# A helical minibinder against a Clostridium DUF4351 protein

How can a small protein cover exposed hydrophobic side chains when charged ones lie right beside them? That was the problem posed by a helical site on the DUF4351 domain-containing protein from Clostridium, where leucine, methionine and phenylalanine mingled with lysines and acidic residues.

Target sequence: MTEIGKMIRDEGLKEGRQEGLKEGMEIGKVELLIKQLIKKFKKIPSEYEEKIKKLPVTTIDVIATDIFVLEFVKDLDEYF

Starting binder, 76 residues: SKMIIYLAAKEIARLIGERLDPDLGREMEARIEETYAEMLQDDDDDDDDDVDRMADALVDVFLENIERWKAKRRAA

Structure prediction before any mutation:
């Protein structure tokens, strides 16, 4: 392993670790959000779970604070 | 992992503090930390069942605290 090869590998490992943690936290937010919705509404159609899993992080963050004032499952349509 | 769920929950509590009520956000974060510490003592495995139990417990923290917060706002 050359010195340059070591430097390139070390940089890639650092970036991969940061992206893995960020991605994991985004997935964790979605999981927590879905559990909250199920406890709030008792059941949500699987179609809505799939749509939520595809939303960008910025929209997930908005739902995370809006969930407490949502009245109906159908109100989620505003985010799709 | 349980740590990832914990970090995600703390981020949600931070967002709640920013967008709804700073006191609510701080209270939720404190309860999240307490719940995480309690569940680590009882179980040091990190399998899927343990992660699910952690997520369920932390969602209960959110719902309990938000209901108390809503009740205080209605009473005022």
């Amino acid at each position: 392993m050359t010195e340059i090869g070591k430097m390139i590998r070390d940089e890639g490992l650092k970036e991969g670790r940061q992206e893995g943690l960020k991605e994991g936290m985004e997935i964790g937010k979605v999981e927590l959000l879905i559990k909250q919705l199920i406890k709030k509404f008792k059941k949500i159609p699987s179609e809505y779970e799939e749509k939520i899993k595809k939303l960008p992080v910025t929209t997930i963050d908005v739902i995370a604070t809006d969930i407490f004032v949502l009245e109906f499952v159908k109100d989620l349509d505003e985010y799709f | 992992s349980k740590m990832i769920i914990y970090l995600a929950a703390k981020e949600i509590a931070r967002l709640i503090g920013e967008r709804l009520d700073p006191d609510l956000g701080r209270e939720m974060e404190a309860r999240i930390e307490e719940t995480y510490a309690e569940m680590l003592q009882d179980d040091d495995d990190d399998d899927d069942d343990d992660v699910d139990r952690m997520a369920d417990a932390l969602v209960d923290v959110f719902l309990e605290n938000i209901e108390r917060w809503k009740a205080k706002r209605r009473a005022a």

All structures and binding outcomes here were computed, and none was measured. In each trial, a script made one or more swaps in the working design, the best binder up to that point.

At the start, binder helix 1 ran from target Gly24 and Gly28 toward Asp61 and Thr65. Binder helix 3 faced target Lys35, Gln36 and Lys39, and both helices reached target Leu32 and Phe68.

## The two contact helices

In trial 1, with A8R in place, predicted binding was far weaker than for the working design. Ala8, on binder helix 1, had nestled against target Gly28 and Lys29, whereas the arginine variant could not be placed reliably. Glycine lets a neighboring helix come very close, probably leaving no room for a long side chain.

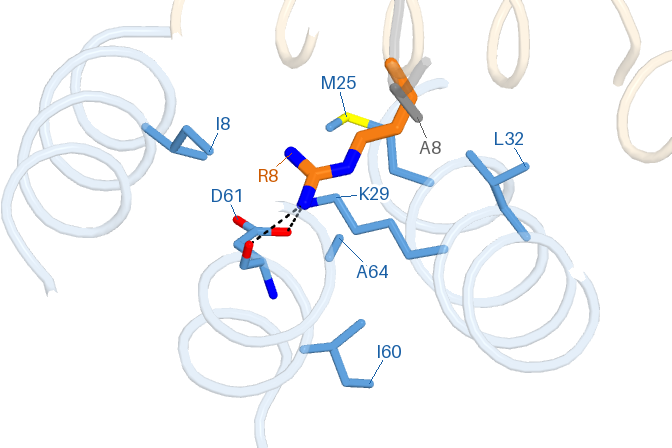
A8R, with the old side chain in gray, the new one in orange and target residues, including Met25, Lys29 and Leu32, in blue. Here and below, any dashes link polar atoms that lie close in one sampled model; a bond that most other predictions lack is treated as absent in the text.

Trial 2 swapped in L7F+D60N+F62L+I66R, and the binder was predicted to bind much like the working design. Binder Phe7 leaned on target Met25 and binder Leu62 met target Phe68, but Arg66 only grazed that ring, and binder position 60 lost its salt bridge to target Lys39. Gains and losses may have canceled, and the swaps were dropped.

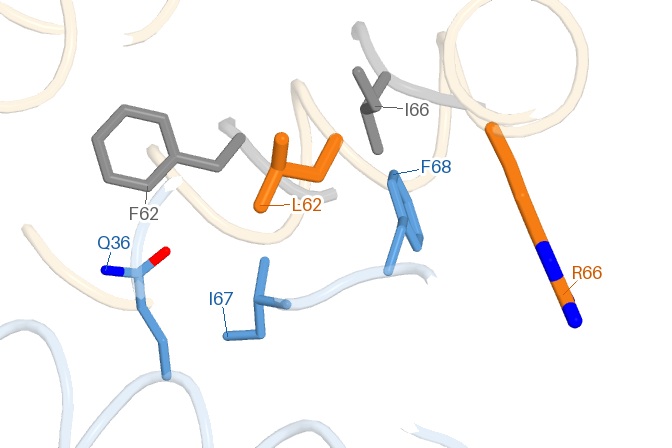
F62L and I66R near target Gln36, Ile67 and Phe68, with the old binder laid onto the new pose.

Trial 3 made I5E+A55W+D56I+I66W: computed binding deteriorated sharply. The original residues had touched target Leu32, Lys35, Lys39 and Phe68, respectively, and no dependable complex emerged without them. A charge beside leucine or an oversized tryptophan could have been responsible, but no swap was isolated.

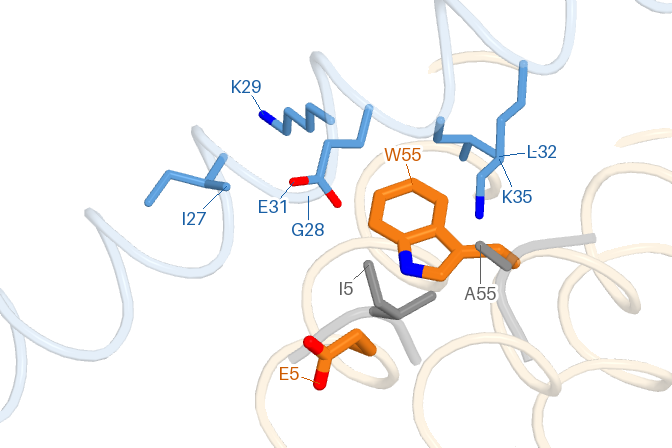
A55W and I5E beside target Glu31, Leu32 and Lys35.

Relative to the working design, D52T in trial 4 was predicted to bind about the same. On binder helix 3, Asp52 had paired with target Lys35 while sitting near the like-charged target Glu31. Threonine removed attraction and repulsion together, perhaps an even trade, and binder Asp56 switched its salt bridge from target Lys39 to Lys35. The swap was not kept.

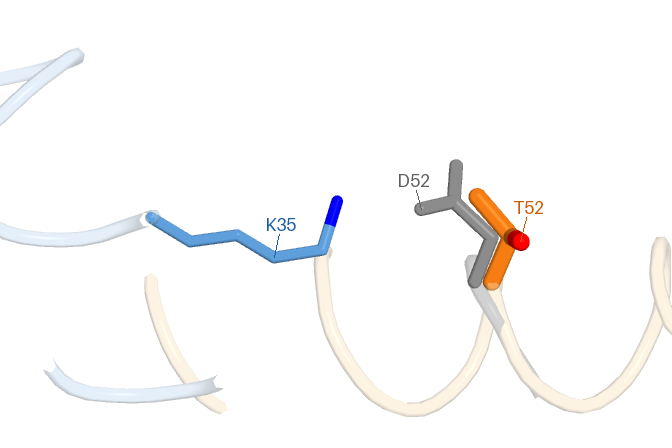
D52T next to target Lys35.

## Around target Gln36, Ala64 and Phe68

Following I12H+L15H+I16W+D60E in trial 5, the complex showed greatly impaired predicted binding. Yet binder His12 added a contact with target Ala64, His15 hydrogen-bonded to target Asp61, Trp16 bonded to the target's Ala64 backbone, and Glu60 preserved the bridge to target Lys39. These contacts did not explain the loss, although burying polar histidines may have been costly.

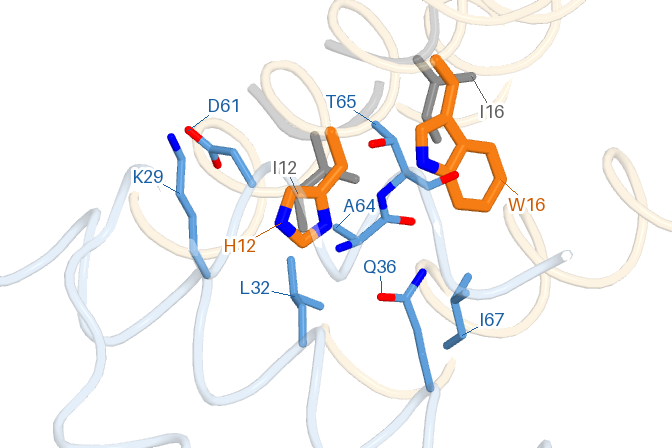
I12H and I16W among target Lys29, Leu32, Ala64 and Thr65.

In trial 6, V59N amounted to a predicted loss for binding. Val59, on binder helix 3, had sat among target Leu32, Lys35, Gln36 and Lys39. Asparagine hydrogen-bonded to Gln36 but let go of the others, suggesting that the bond could not repay the lost nonpolar contact.

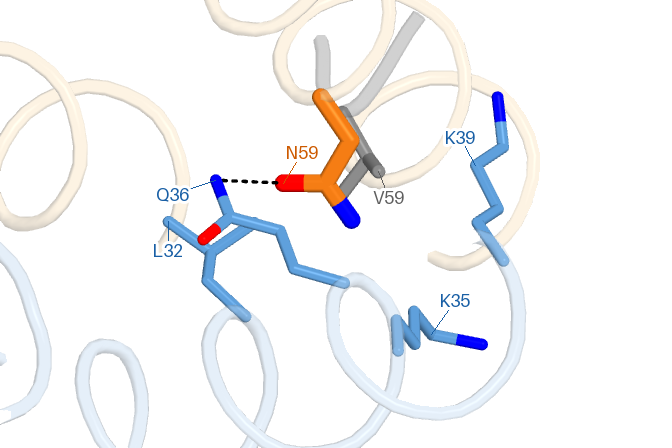
V59N amid target Leu32, Lys35, Gln36 and Lys39.

With I16Y in place in trial 7, modelled binding was stronger than for the working design. Ile16, on binder helix 1, had touched target Phe68. Tyrosine instead lay against target Ala64 and Thr65, hydrogen-bonding to the Ala64 backbone and to target Gln36, while binder Trp69 took up contact with Phe68. A ring tipped with a hydroxyl seemed to suit this partly polar patch. The variant became the working design.

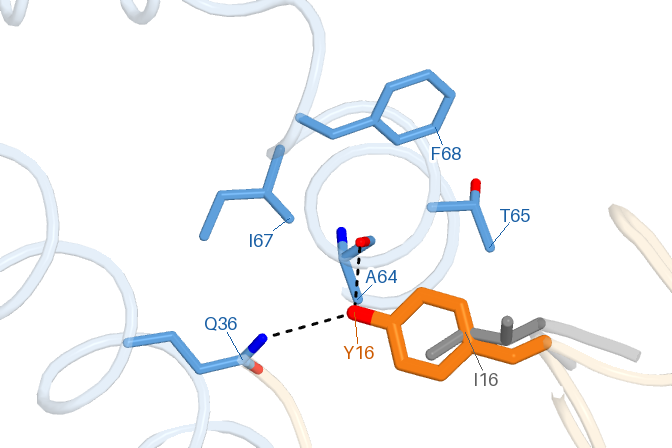
I16Y with target Gln36, Ala64, Thr65 and Phe68.

Trial 8 swapped in E11D+E38A+V59Y+K72R and ended up with a stronger predicted binder. Binder Tyr59 gave up target Leu32 and Lys35 but stretched across Gln36, Lys39, Lys40 and Phe68. Binder Asp11 gained a salt bridge to target Lys29, though it approached the negative target Asp61. Binder positions 38 and 72 made no lasting target contact, and Tyr16 lost its bond to target Gln36. All four swaps were carried forward, with this trial alone unable to divide the credit.

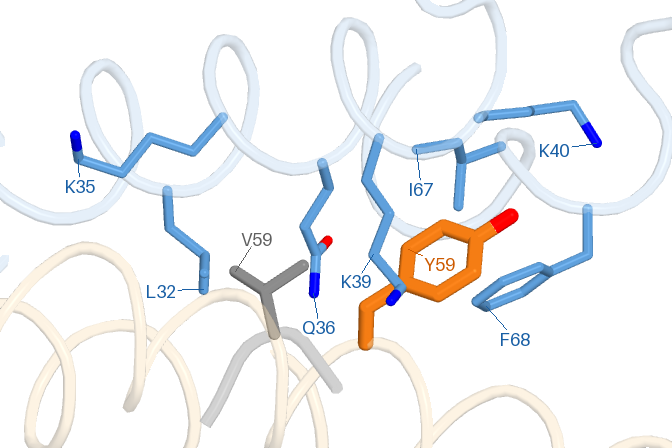
V59Y with target Gln36, Lys39, Lys40 and Phe68.

Trial 9 made the reversion Y59V: predicted binding deteriorated versus the new working design. Valine returned to target Leu32 and Lys35 and gave up Lys40 and Phe68. This isolated a contribution from binder Tyr59, plausibly because its ring could meet both the phenylalanine and the lysines' hydrocarbon stems. Tyrosine stayed.

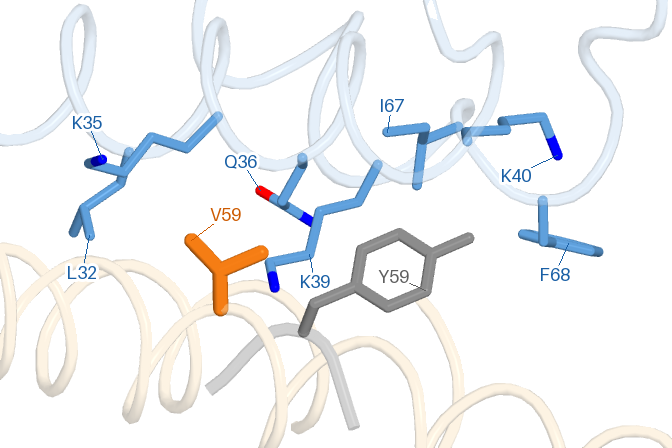
Y59V with target Leu32, Lys35, Lys40 and Phe68.

Relative to the working design, Y16P in trial 10 was expected to bind far worse. Binder Tyr16 had bonded to the target's Ala64 backbone and rested on Thr65, while proline held on to nothing. Lacking a backbone amide hydrogen, it may also have distorted helix 1, where binder Ile4 and Ile5 lost contacts.

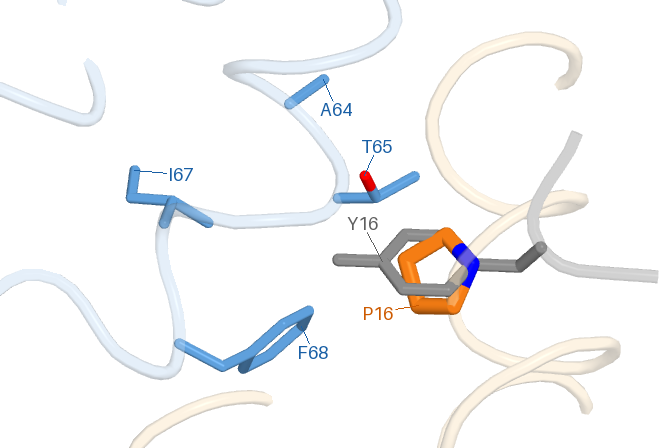
Y16P opposite target Ala64 and Thr65.

Following Y16W+D52L+Y59W+L63I in trial 11, computed binding was severely impaired. Binder Trp16 lacked the bond to target Ala64, Leu52 lost the bridge to target Lys35, and Trp59 traded target Lys40 for Ile67. Binder Ile63 still touched target Phe68. Lost polar pairings and added bulk were both plausible causes, and the trial could not separate them.

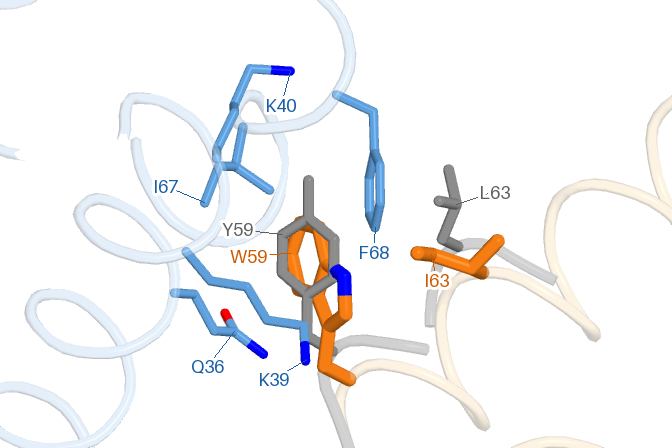
Y59W and L63I near target Lys39, Ile67 and Phe68.

## The edge at target Asp61 and Thr65

In trial 12, R19I was a non-event for predicted binding. In the working design, Arg19 on binder helix 1 only brushed target Asp61, Val62 and Thr65. Isoleucine settled against Thr65, apparently too small a change to matter, and was not kept.

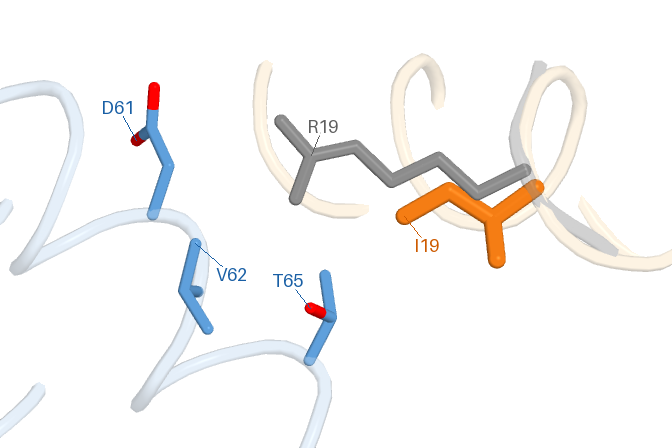
R19I beside target Asp61, Val62 and Thr65.

With R19W in place in trial 13, predicted binding was about the same as for the working design. Tryptophan lay across the target residues that arginine had skimmed. The added contact brought no evident benefit, perhaps because this position was peripheral, so arginine remained.

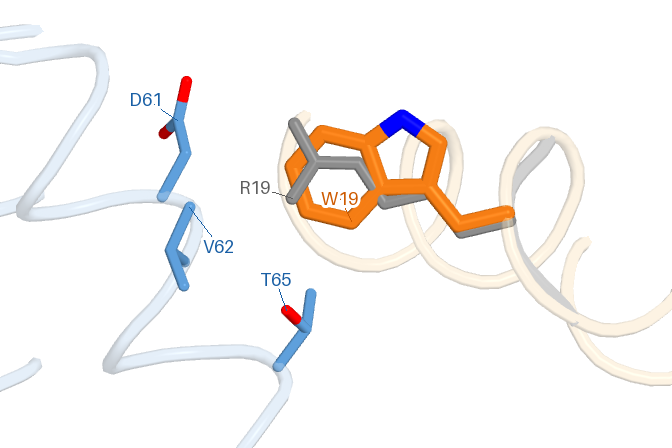
R19W beside target Asp61, Val62 and Thr65.

## The stretch from target Gly28 to Lys35

Trial 14 swapped in I5L+A8E+A55V+L63F, leaving a far weaker predicted binder. The old residues had met the target from Gly28 to Lys35 and at Phe68, but the variant had no trustworthy placement. Glutamate crowding target Gly28 would fit the A8R result, though the other swaps could have contributed.

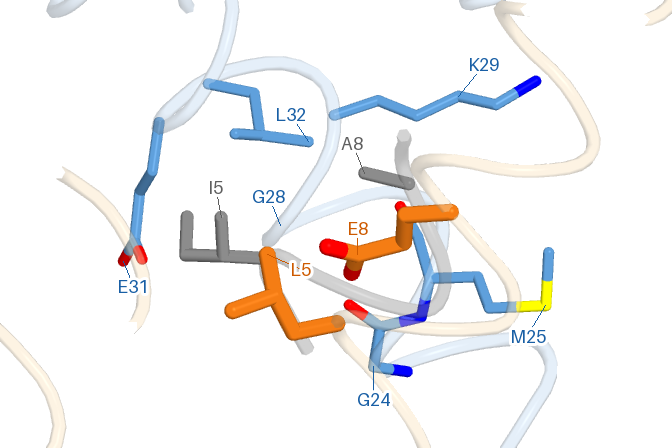
A8E and I5L near target Gly28, Lys29, Glu31 and Leu32.

Trial 15 made A55L: modelled binding declined versus the working design. Ala55, on binder helix 3, had touched target Lys35, and leucine reached target Leu32 as well. However, binder Ile5, Val51 and Asp56 lost packing against target Leu32, Lys35 and Lys39, respectively. The larger side chain probably displaced its neighbors.

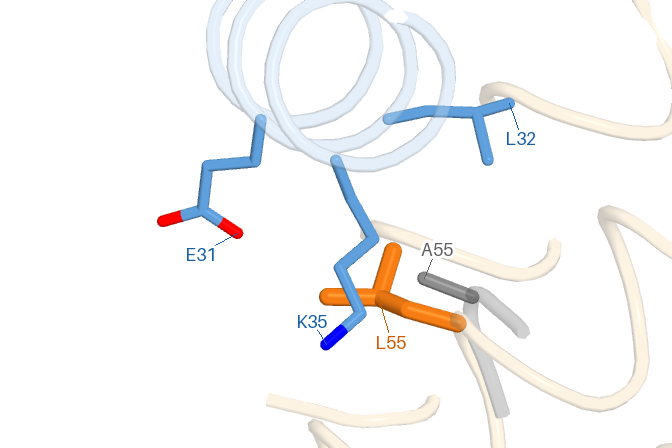
A55L against target Glu31, Leu32 and Lys35.

Relative to the working design, A8D+A9G+R19L+A55Q in trial 16 was predicted to bind far worse. No reliable arrangement emerged, so new contacts could not be read. The swaps enlarged the binder alanines facing target Gly28 and Lys35 and added a glycine that could loosen helix 1, and any of these might have hurt.

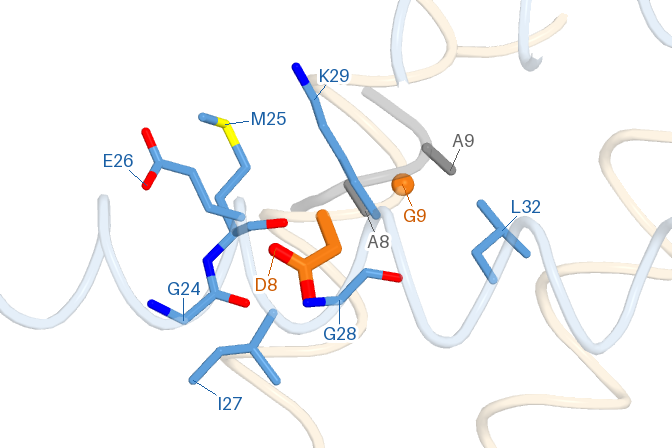
A8D and A9G near target Gly28, Lys29 and Leu32, with the variant laid onto the earlier design's pose.

## The whole interface

The best design came from trial 8 and carried E11D+I16Y+E38A+V59Y+K72R. It was predicted to bind far better than the starting binder, with a confidently modelled interface.

Final binder: SKMIIYLAAKDIARLYGERLDPDLGREMEARIEETYAAMLQDDDDDDDDDVDRMADALYDVFLENIERWKARRRAA

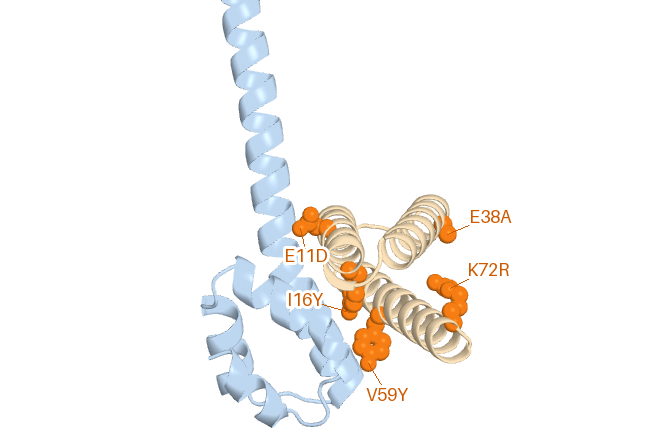
The final complex, with the target in pale blue, the binder in pale orange and side chains that differ from the start as orange spheres.

The predictions favored tyrosines at binder positions 16 and 59, the first bonding to the target's Ala64 backbone and the second spanning target Gln36, Lys39, Lys40 and Phe68. Around them, the binder kept hydrophobic residues along helix 1 and at positions 62, 63 and 66 against target Phe68. Binder aspartates 11, 52, 56 and 60 paired with target lysines, although Asp52 was replaceable and no individual bridge was shown to be essential. Binder position 19 tolerated quite different side chains.

The predictions also favored small alanines at binder positions 8 and 55, opposite target Gly28 and Lys35. They argued against enlarging either, against proline at binder position 16, and against giving up nonpolar contact at binder position 59 for a small polar side chain.